# Tuning a nanobody against a Salmonella pilus usher protein

Target, from the Salmonella enterica fimbria/pilus outer membrane usher protein: RLNDTIAIINAPYLEGAAVQGRPYLRTNAKGYAVFEALTPYRQNFISLDVSESESDVALLGNRKVTVPYRGAVVLVDFETETSKPFYFLARRADCEP

Starting nanobody: QVQLVESGGGLVQAGGSLRLSCAASGYTDGLIWMGWYRQAPGKERELVAGIIPDSGTTYYADSVKGRFTISRDNAKNTVYLQMNSLKPEDTAVYYCAALDKETGNSLYWGQGTQVTVSS

Backbone model:
Amino acid sequence: RLNDTIAIINAPYLEGAAVQGRPYLRTNAKGYAVFEALTPYRQNFISLDVSESESDVALLGNRKVTVPYRGAVVLVDFETETSKPFYFLARRADCEP
Amino acid sequence: QVQLVESGGGLVQAGGSLRLSCAASGYTDGLIWMGWYRQAPGKERELVAGIIPDSGTTYYADSVKGRFTISRDNAKNTVYLQMNSLKPEDTAVYYCAALDKETGNSLYWGQGTQVTVSS
């Protein structure tokens, strides 16, 4: 049925990002979530919303596309990085483009 | 190579319980998903429950929520499916499957174990 084709969301260490606008489906402390409503054989745009996330991890692109076959378990990788500017600015002292 | 060996299937009366085990061996350090699937005669194979080993995040099909529990022993690379309140419609061959991040979307499959629930 609709829940036999799933995405494994991986947004490393980005906790609390809402998957597909579902306020009760959020990435856990390691940044994983399971989205069970992929449509097989079609483009699925998978998005994360960090507006209510308290994580200090930055999301570097909030949308991915997958075209799964029926019954697939698909890994959907999002890029993240730590965004604590004061700590990293001290280490990057005067690094200018 | 990943090899998956299921055990714990059998015949049980409706309302009863069974615990399935799936032992993973070989090159298991890249597994990002382990799950239980089932196939009844004349039906397509369907996902029952799954787990992400790294985080312990679980998934359950609606038909088994509240009755089945998936768990994992990280030290042994073994997943378990505790099946409670079994119904005749749970009768199927149950397969363990695993996804390795290095092989993309291709699942490794076990041989299957029969579960029969009598009314």

The site centred on a hydrophobic patch of target strand residues, I6, I8, V34, V73 and L75, alongside the more polar N28, K30, Y32 and E36. Initially, the binder's CDR1 lay against the patch, CDR2 covered the area around target Y32, and CDR3 reached target Y69 and V73.

All structures and outcomes here were computed, and none came from an assay. Numbering is sequential along each chain and follows no antibody scheme.

## K101R

Grafting K101R onto the starting nanobody improved its predicted grip on the target. The CDR3 lysine had no lasting contact, whereas arginine rested against target L75 and formed a salt bridge with target D77. Its longer reach and broad guanidinium group probably made the difference, since the charge was unchanged. This mutant became the working design.

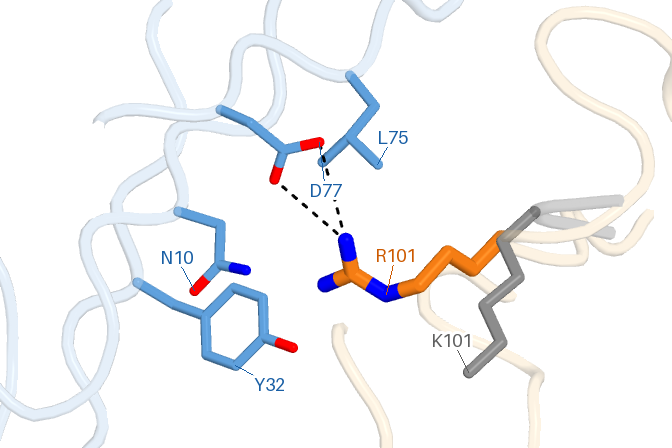
K101R, with the old side chain in gray, the new one in orange, and target N10, Y32, L75 and D77 in blue. Each close-up shows one of several predicted models, with close polar atoms joined by dashes; the text follows the consensus of the predictions, so the two can differ.

## I52F+D54G+Y59R+L99M

Against the working design, I52F+D54G+Y59R+L99M lost heavily on predicted affinity, and its binding position could not be modelled reliably. In CDR2, glycine could not keep D54's salt bridge to target K30, and phenylalanine may have crowded I52's space against target I8, Y32 and V34. No single change could be blamed.

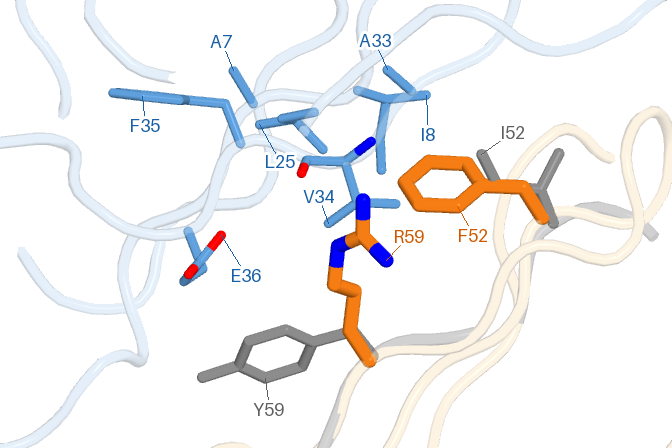
Y59R and I52F laid onto the earlier pose, near target I8, V34 and E36.

## S55A

Per the model, binding after S55A moved neither up nor down appreciably. This CDR2 position traded a hydrogen bond to target N28 for contact with target Y32, while binder D54 lost its contact with that ring. The hydroxyl seemed dispensable, but the working design kept serine.

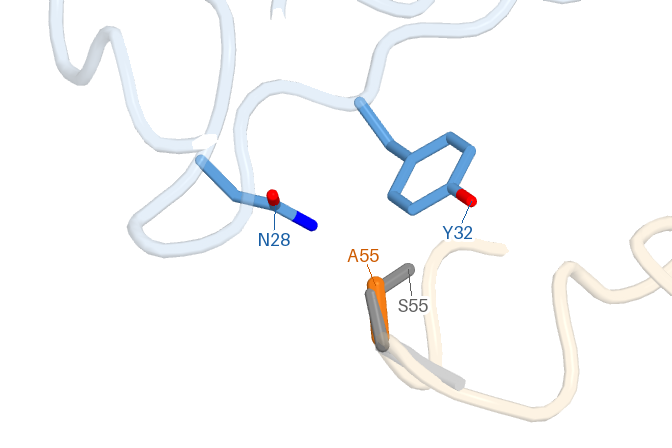
S55A beside target N28 and Y32.

## L31I+I32V+W33F+T57I

With L31I+I32V+W33F+T57I, the binder was predicted to hold the target much more firmly. In CDR1, position 31 stayed out of contact, V32 still met target L75, and F33 kept target I8 and V73 but not I6. In CDR2, I57 exchanged threonine's hydrogen bond to target N28 for packing against target Y32 and V34. Framework Y37 also gained a hydrogen bond to the backbone of target G71, and framework L47 reached target V73.

A closer hydrophobic fit was a plausible cause, although no change was isolated. All four were carried forward.

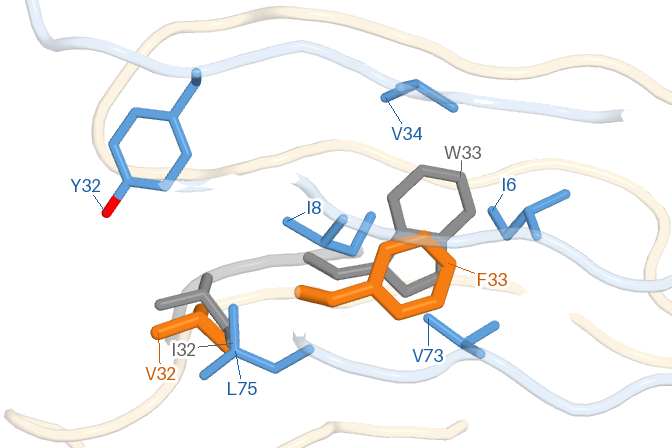
W33F and I32V with target I6, I8, V73 and L75.

## F33G+D54G

After F33G+D54G, predicted affinity was far lower, and no trustworthy complex emerged. The glycines removed both the CDR1 ring covering target I8 and V73 and the CDR2 carboxylate paired with target K30. They may also have made both loops floppier.

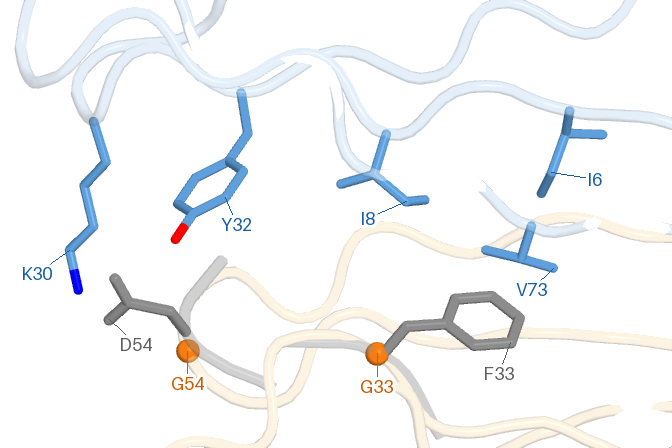
F33G and D54G laid onto the earlier pose, with target I8, K30, Y32 and V73.

## L99M+L107T

Adding L99M+L107T to the working design greatly loosened its modelled grip. In CDR3, M99 kept target V73 and L75 but lost V74, and T107 gave up leucine's faint contact with target Y69. Binder N105 also lost its hydrogen bond to the backbone of target L75, suggesting that one or both leucines helped seat the loop.

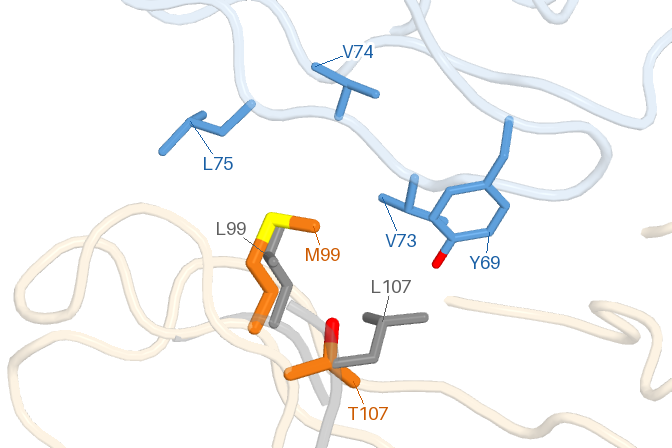
L99M and L107T with target Y69, V73, V74 and L75.

## S55I+Y59Q+R101L+N105L

The S55I+Y59Q+R101L+N105L mutant lost to the working design by a wide margin on predicted affinity, and its placement was uncertain. The CDR3 leucines could reproduce neither R101's salt bridge to target D77 nor N105's hydrogen bond to the target backbone. CDR2 also lost the Y59 ring that had met target I6 and E36. Any of these losses could have contributed.

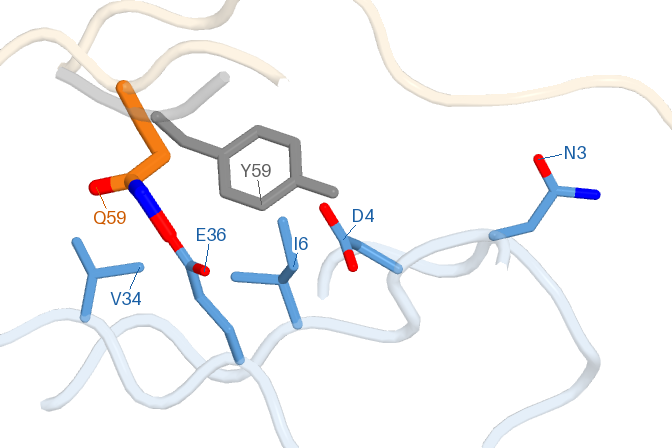
Y59Q near target N3, I6, V34 and E36.

## F33L+R101L

Computed binding after F33L+R101L moved sharply downward, leaving no dependable structure to inspect. Leucine kept binder position 33 hydrophobic but may have covered target I8 and V73 less well. At binder position 101 it removed the charge facing target D77, which might alone have explained the drop.

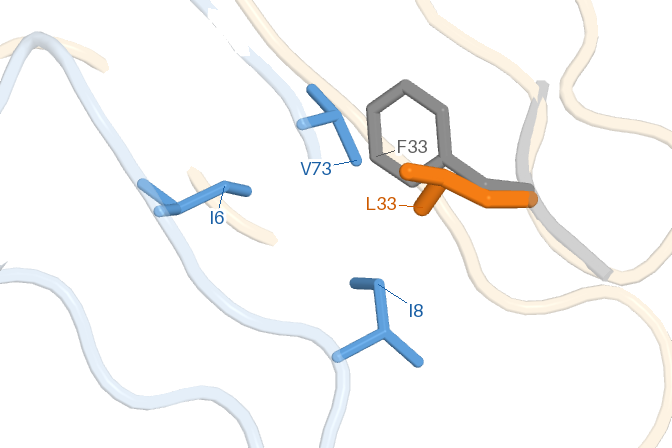
F33L laid onto the earlier pose, against target I6, I8 and V73.

## P53R+D54E

With P53R+D54E, the binder held the target more firmly in the model. Neither residue at CDR2 position 53 made a steady contact. Next door, E54 kept the backbone hydrogen bond to target K30 and lay against that lysine without the former salt bridge, while gaining a hydrogen bond to target Y32. Binder I52 regained contact with target V34.

Glutamate's extra reach may have helped, or removing proline may have relaxed the loop. Both changes joined the working design.

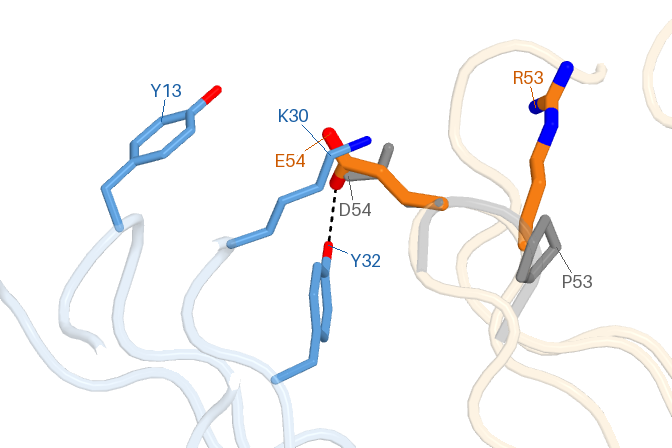
D54E and P53R with target Y13, K30 and Y32.

## R101N

After R101N, expected affinity was much lower. Arginine had by now been hydrogen bonding to target Y32 as well as engaging target L75 and D77, whereas asparagine only grazed L75. This single change gave direct support to the idea that this CDR3 position needed arginine's combination of reach and charge.

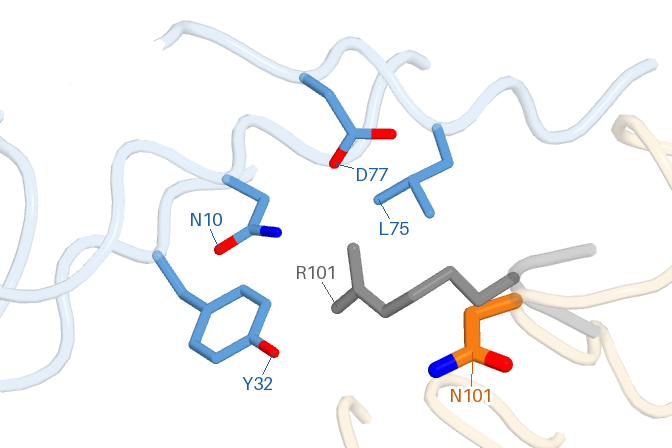
R101N with target N10, Y32, L75 and D77.

## I57D+Y59F+R101N+G104L

Grafting I57D+Y59F+R101N+G104L onto the working design severely weakened its predicted grip, and the binder shifted on the target. Binder D57 bonded to target N28 instead of covering Y32 and V34, binder F59 lost the hydrogen bond to target N3's backbone, and L104 in CDR3 found no partner. R101N had been very costly alone, so the other changes could not be judged.

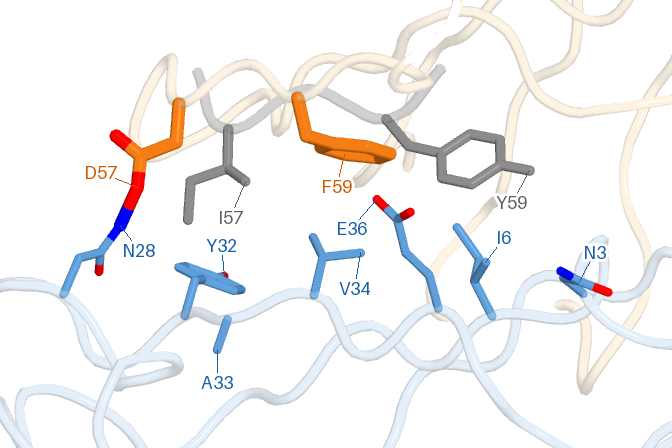
Y59F and I57D with target N3, N28, Y32 and V34.

## S55A on the updated design

Against the updated working design, S55A roughly tied on predicted affinity. Serine and alanine both touched target Y32, although binder E54 no longer leaned on target K30. Either small side chain apparently served, and serine stayed.

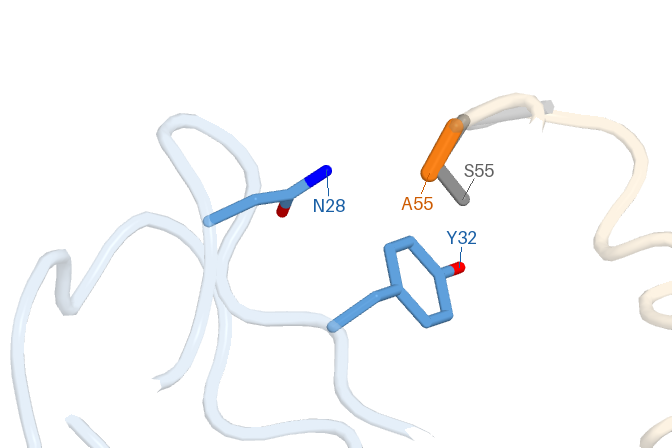
S55A next to target N28 and Y32.

## S55E+Y59F+G104V+N105S

Per the model, binding after S55E+Y59F+G104V+N105S fell steeply. In CDR2, E55 lost contact with target Y32, E54 lost its hydrogen bond to that residue, and F59 lacked the hydroxyl for target N3's backbone. In CDR3, V104 made no steady contact, and S105 only brushed target V73 and V74. Several losses may have added up.

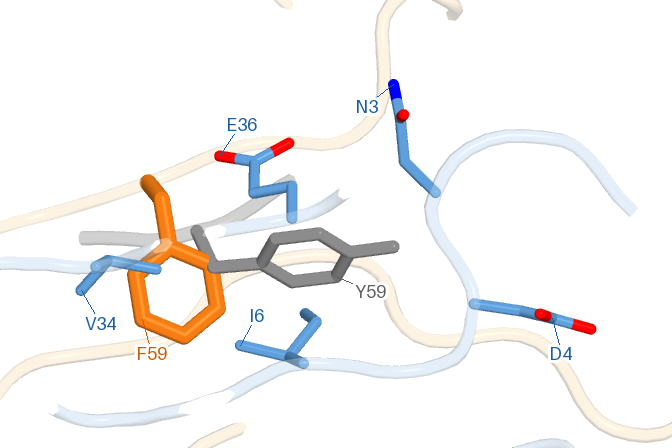
Y59F with target N3, I6, V34 and E36.

## I52Y+Y59W+R101F+N105L

With I52Y+Y59W+R101F+N105L, the binder was expected to hold the target far less firmly, and it could not be placed with confidence. Larger aromatics in CDR2 may have crowded the surface around target I6, I8 and V34, while F101 in CDR3 could not form a salt bridge with target D77.

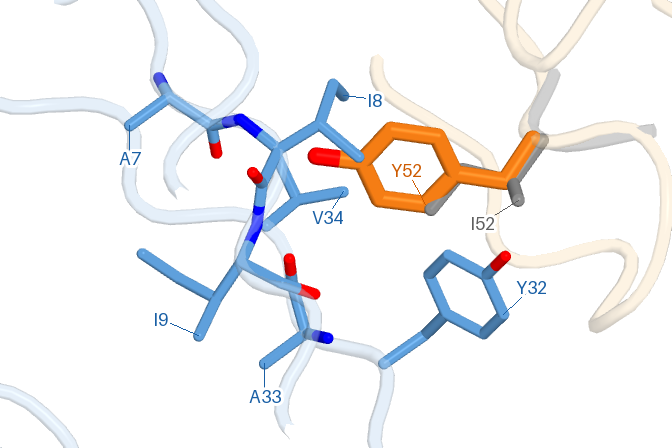
I52Y laid onto the earlier pose, among target I8, Y32 and V34.

## I52V

After I52V, computed affinity was about the same. The shorter CDR2 side chain kept target I8 and Y32 but let go of V34, which binder I57 still covered while also picking up target A33. That overlap may have cushioned the loss. The working design retained isoleucine.

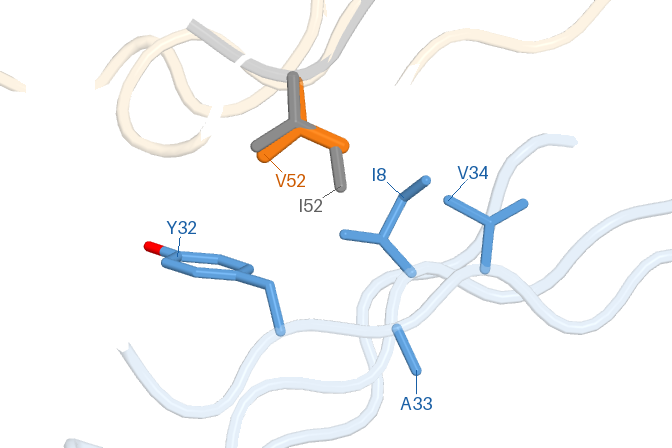
I52V with target I8, Y32, A33 and V34.

## Y59M+L99T

Introducing Y59M+L99T greatly loosened the predicted grip. Binder M59 touched target I6 and V34 but could not replace tyrosine's hydrogen bond to the target backbone. In CDR3, the smaller, more polar T99 scarcely reached target V73 and L75. Framework Y37 and L47 lost contacts too, suggesting that the disturbance spread across the interface.

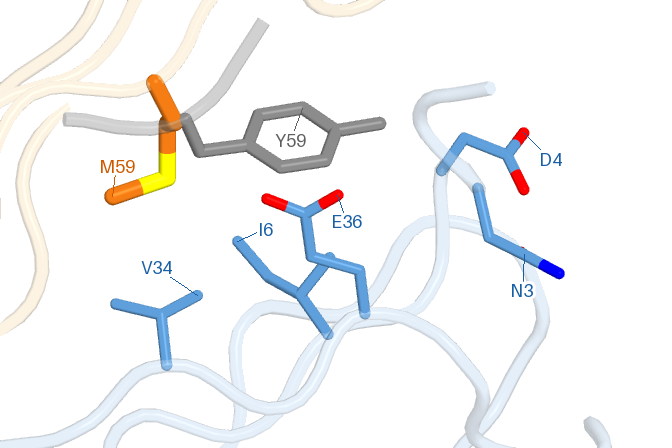
Y59M near target N3, I6, V34 and E36.

## I57F

Against the working design, I57F lost badly on modelled affinity. The new CDR2 ring kept target V34 but not Y32. Elsewhere, binder F33 lost a regained contact with target I6, and binder R101 parted from target L75 and D77. The ring's bulk probably kept the other loops from settling.

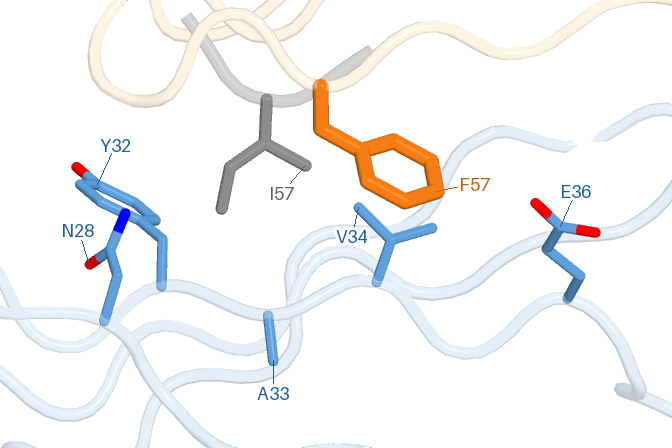
I57F with target N28, Y32, V34 and E36.

## S55T+L107A

Predicted binding after S55T+L107A moved far downward. Binder T55 added contact with target K30, but its CDR2 neighbours I52 and E54 lost packing against target V34 and Y32, respectively. In CDR3, A107 lost only a light touch on target Y69. These contacts did not clearly explain so large a drop.

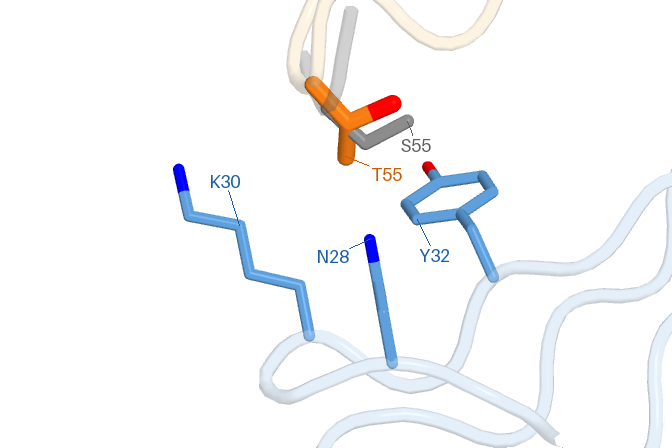
S55T beside target N28, K30 and Y32.

## The final design and what the target favored

The best design combined K101R, L31I+I32V+W33F+T57I and P53R+D54E. It was predicted to bind far better than the starting nanobody, with a confidently modelled interface.

Final sequence: QVQLVESGGGLVQAGGSLRLSCAASGYTDGIVFMGWYRQAPGKERELVAGIIRESGITYYADSVKGRFTISRDNAKNTVYLQMNSLKPEDTAVYYCAALDRETGNSLYWGQGTQVTVSS

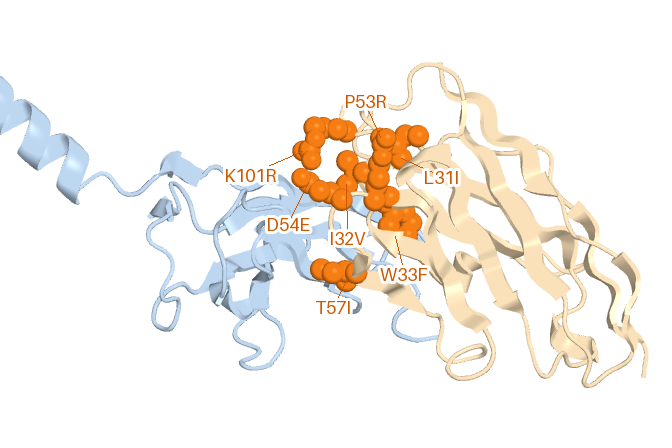
The whole final complex, with the target in pale blue, the binder in pale orange, and side chains that differ from the start as orange spheres.

The predictions favored closely fitted hydrophobic side chains over the target's strands. Binder V32, F33, L47 and L99 covered target I6, I8, V73 and L75, while binder I52 and I57 covered target Y32 and V34. Valine served about equally well at binder position 52, as did alanine at 55.

Around that core, they favored polar side chains long enough to reach a partner. Binder R101, paired with target D77, had the clearest support. Binder E54 at target K30 and Y32, Y59 at target N3's backbone, and N105 at target V74 also looked worth keeping, although they were only varied alongside other changes.

The predictions argued most directly against a short, neutral residue at binder position 101 and a bulky ring at 57. With less certainty, they also argued against glycine at 33 or 54, aromatics at 52, and replacing the leucines at 99 and 107.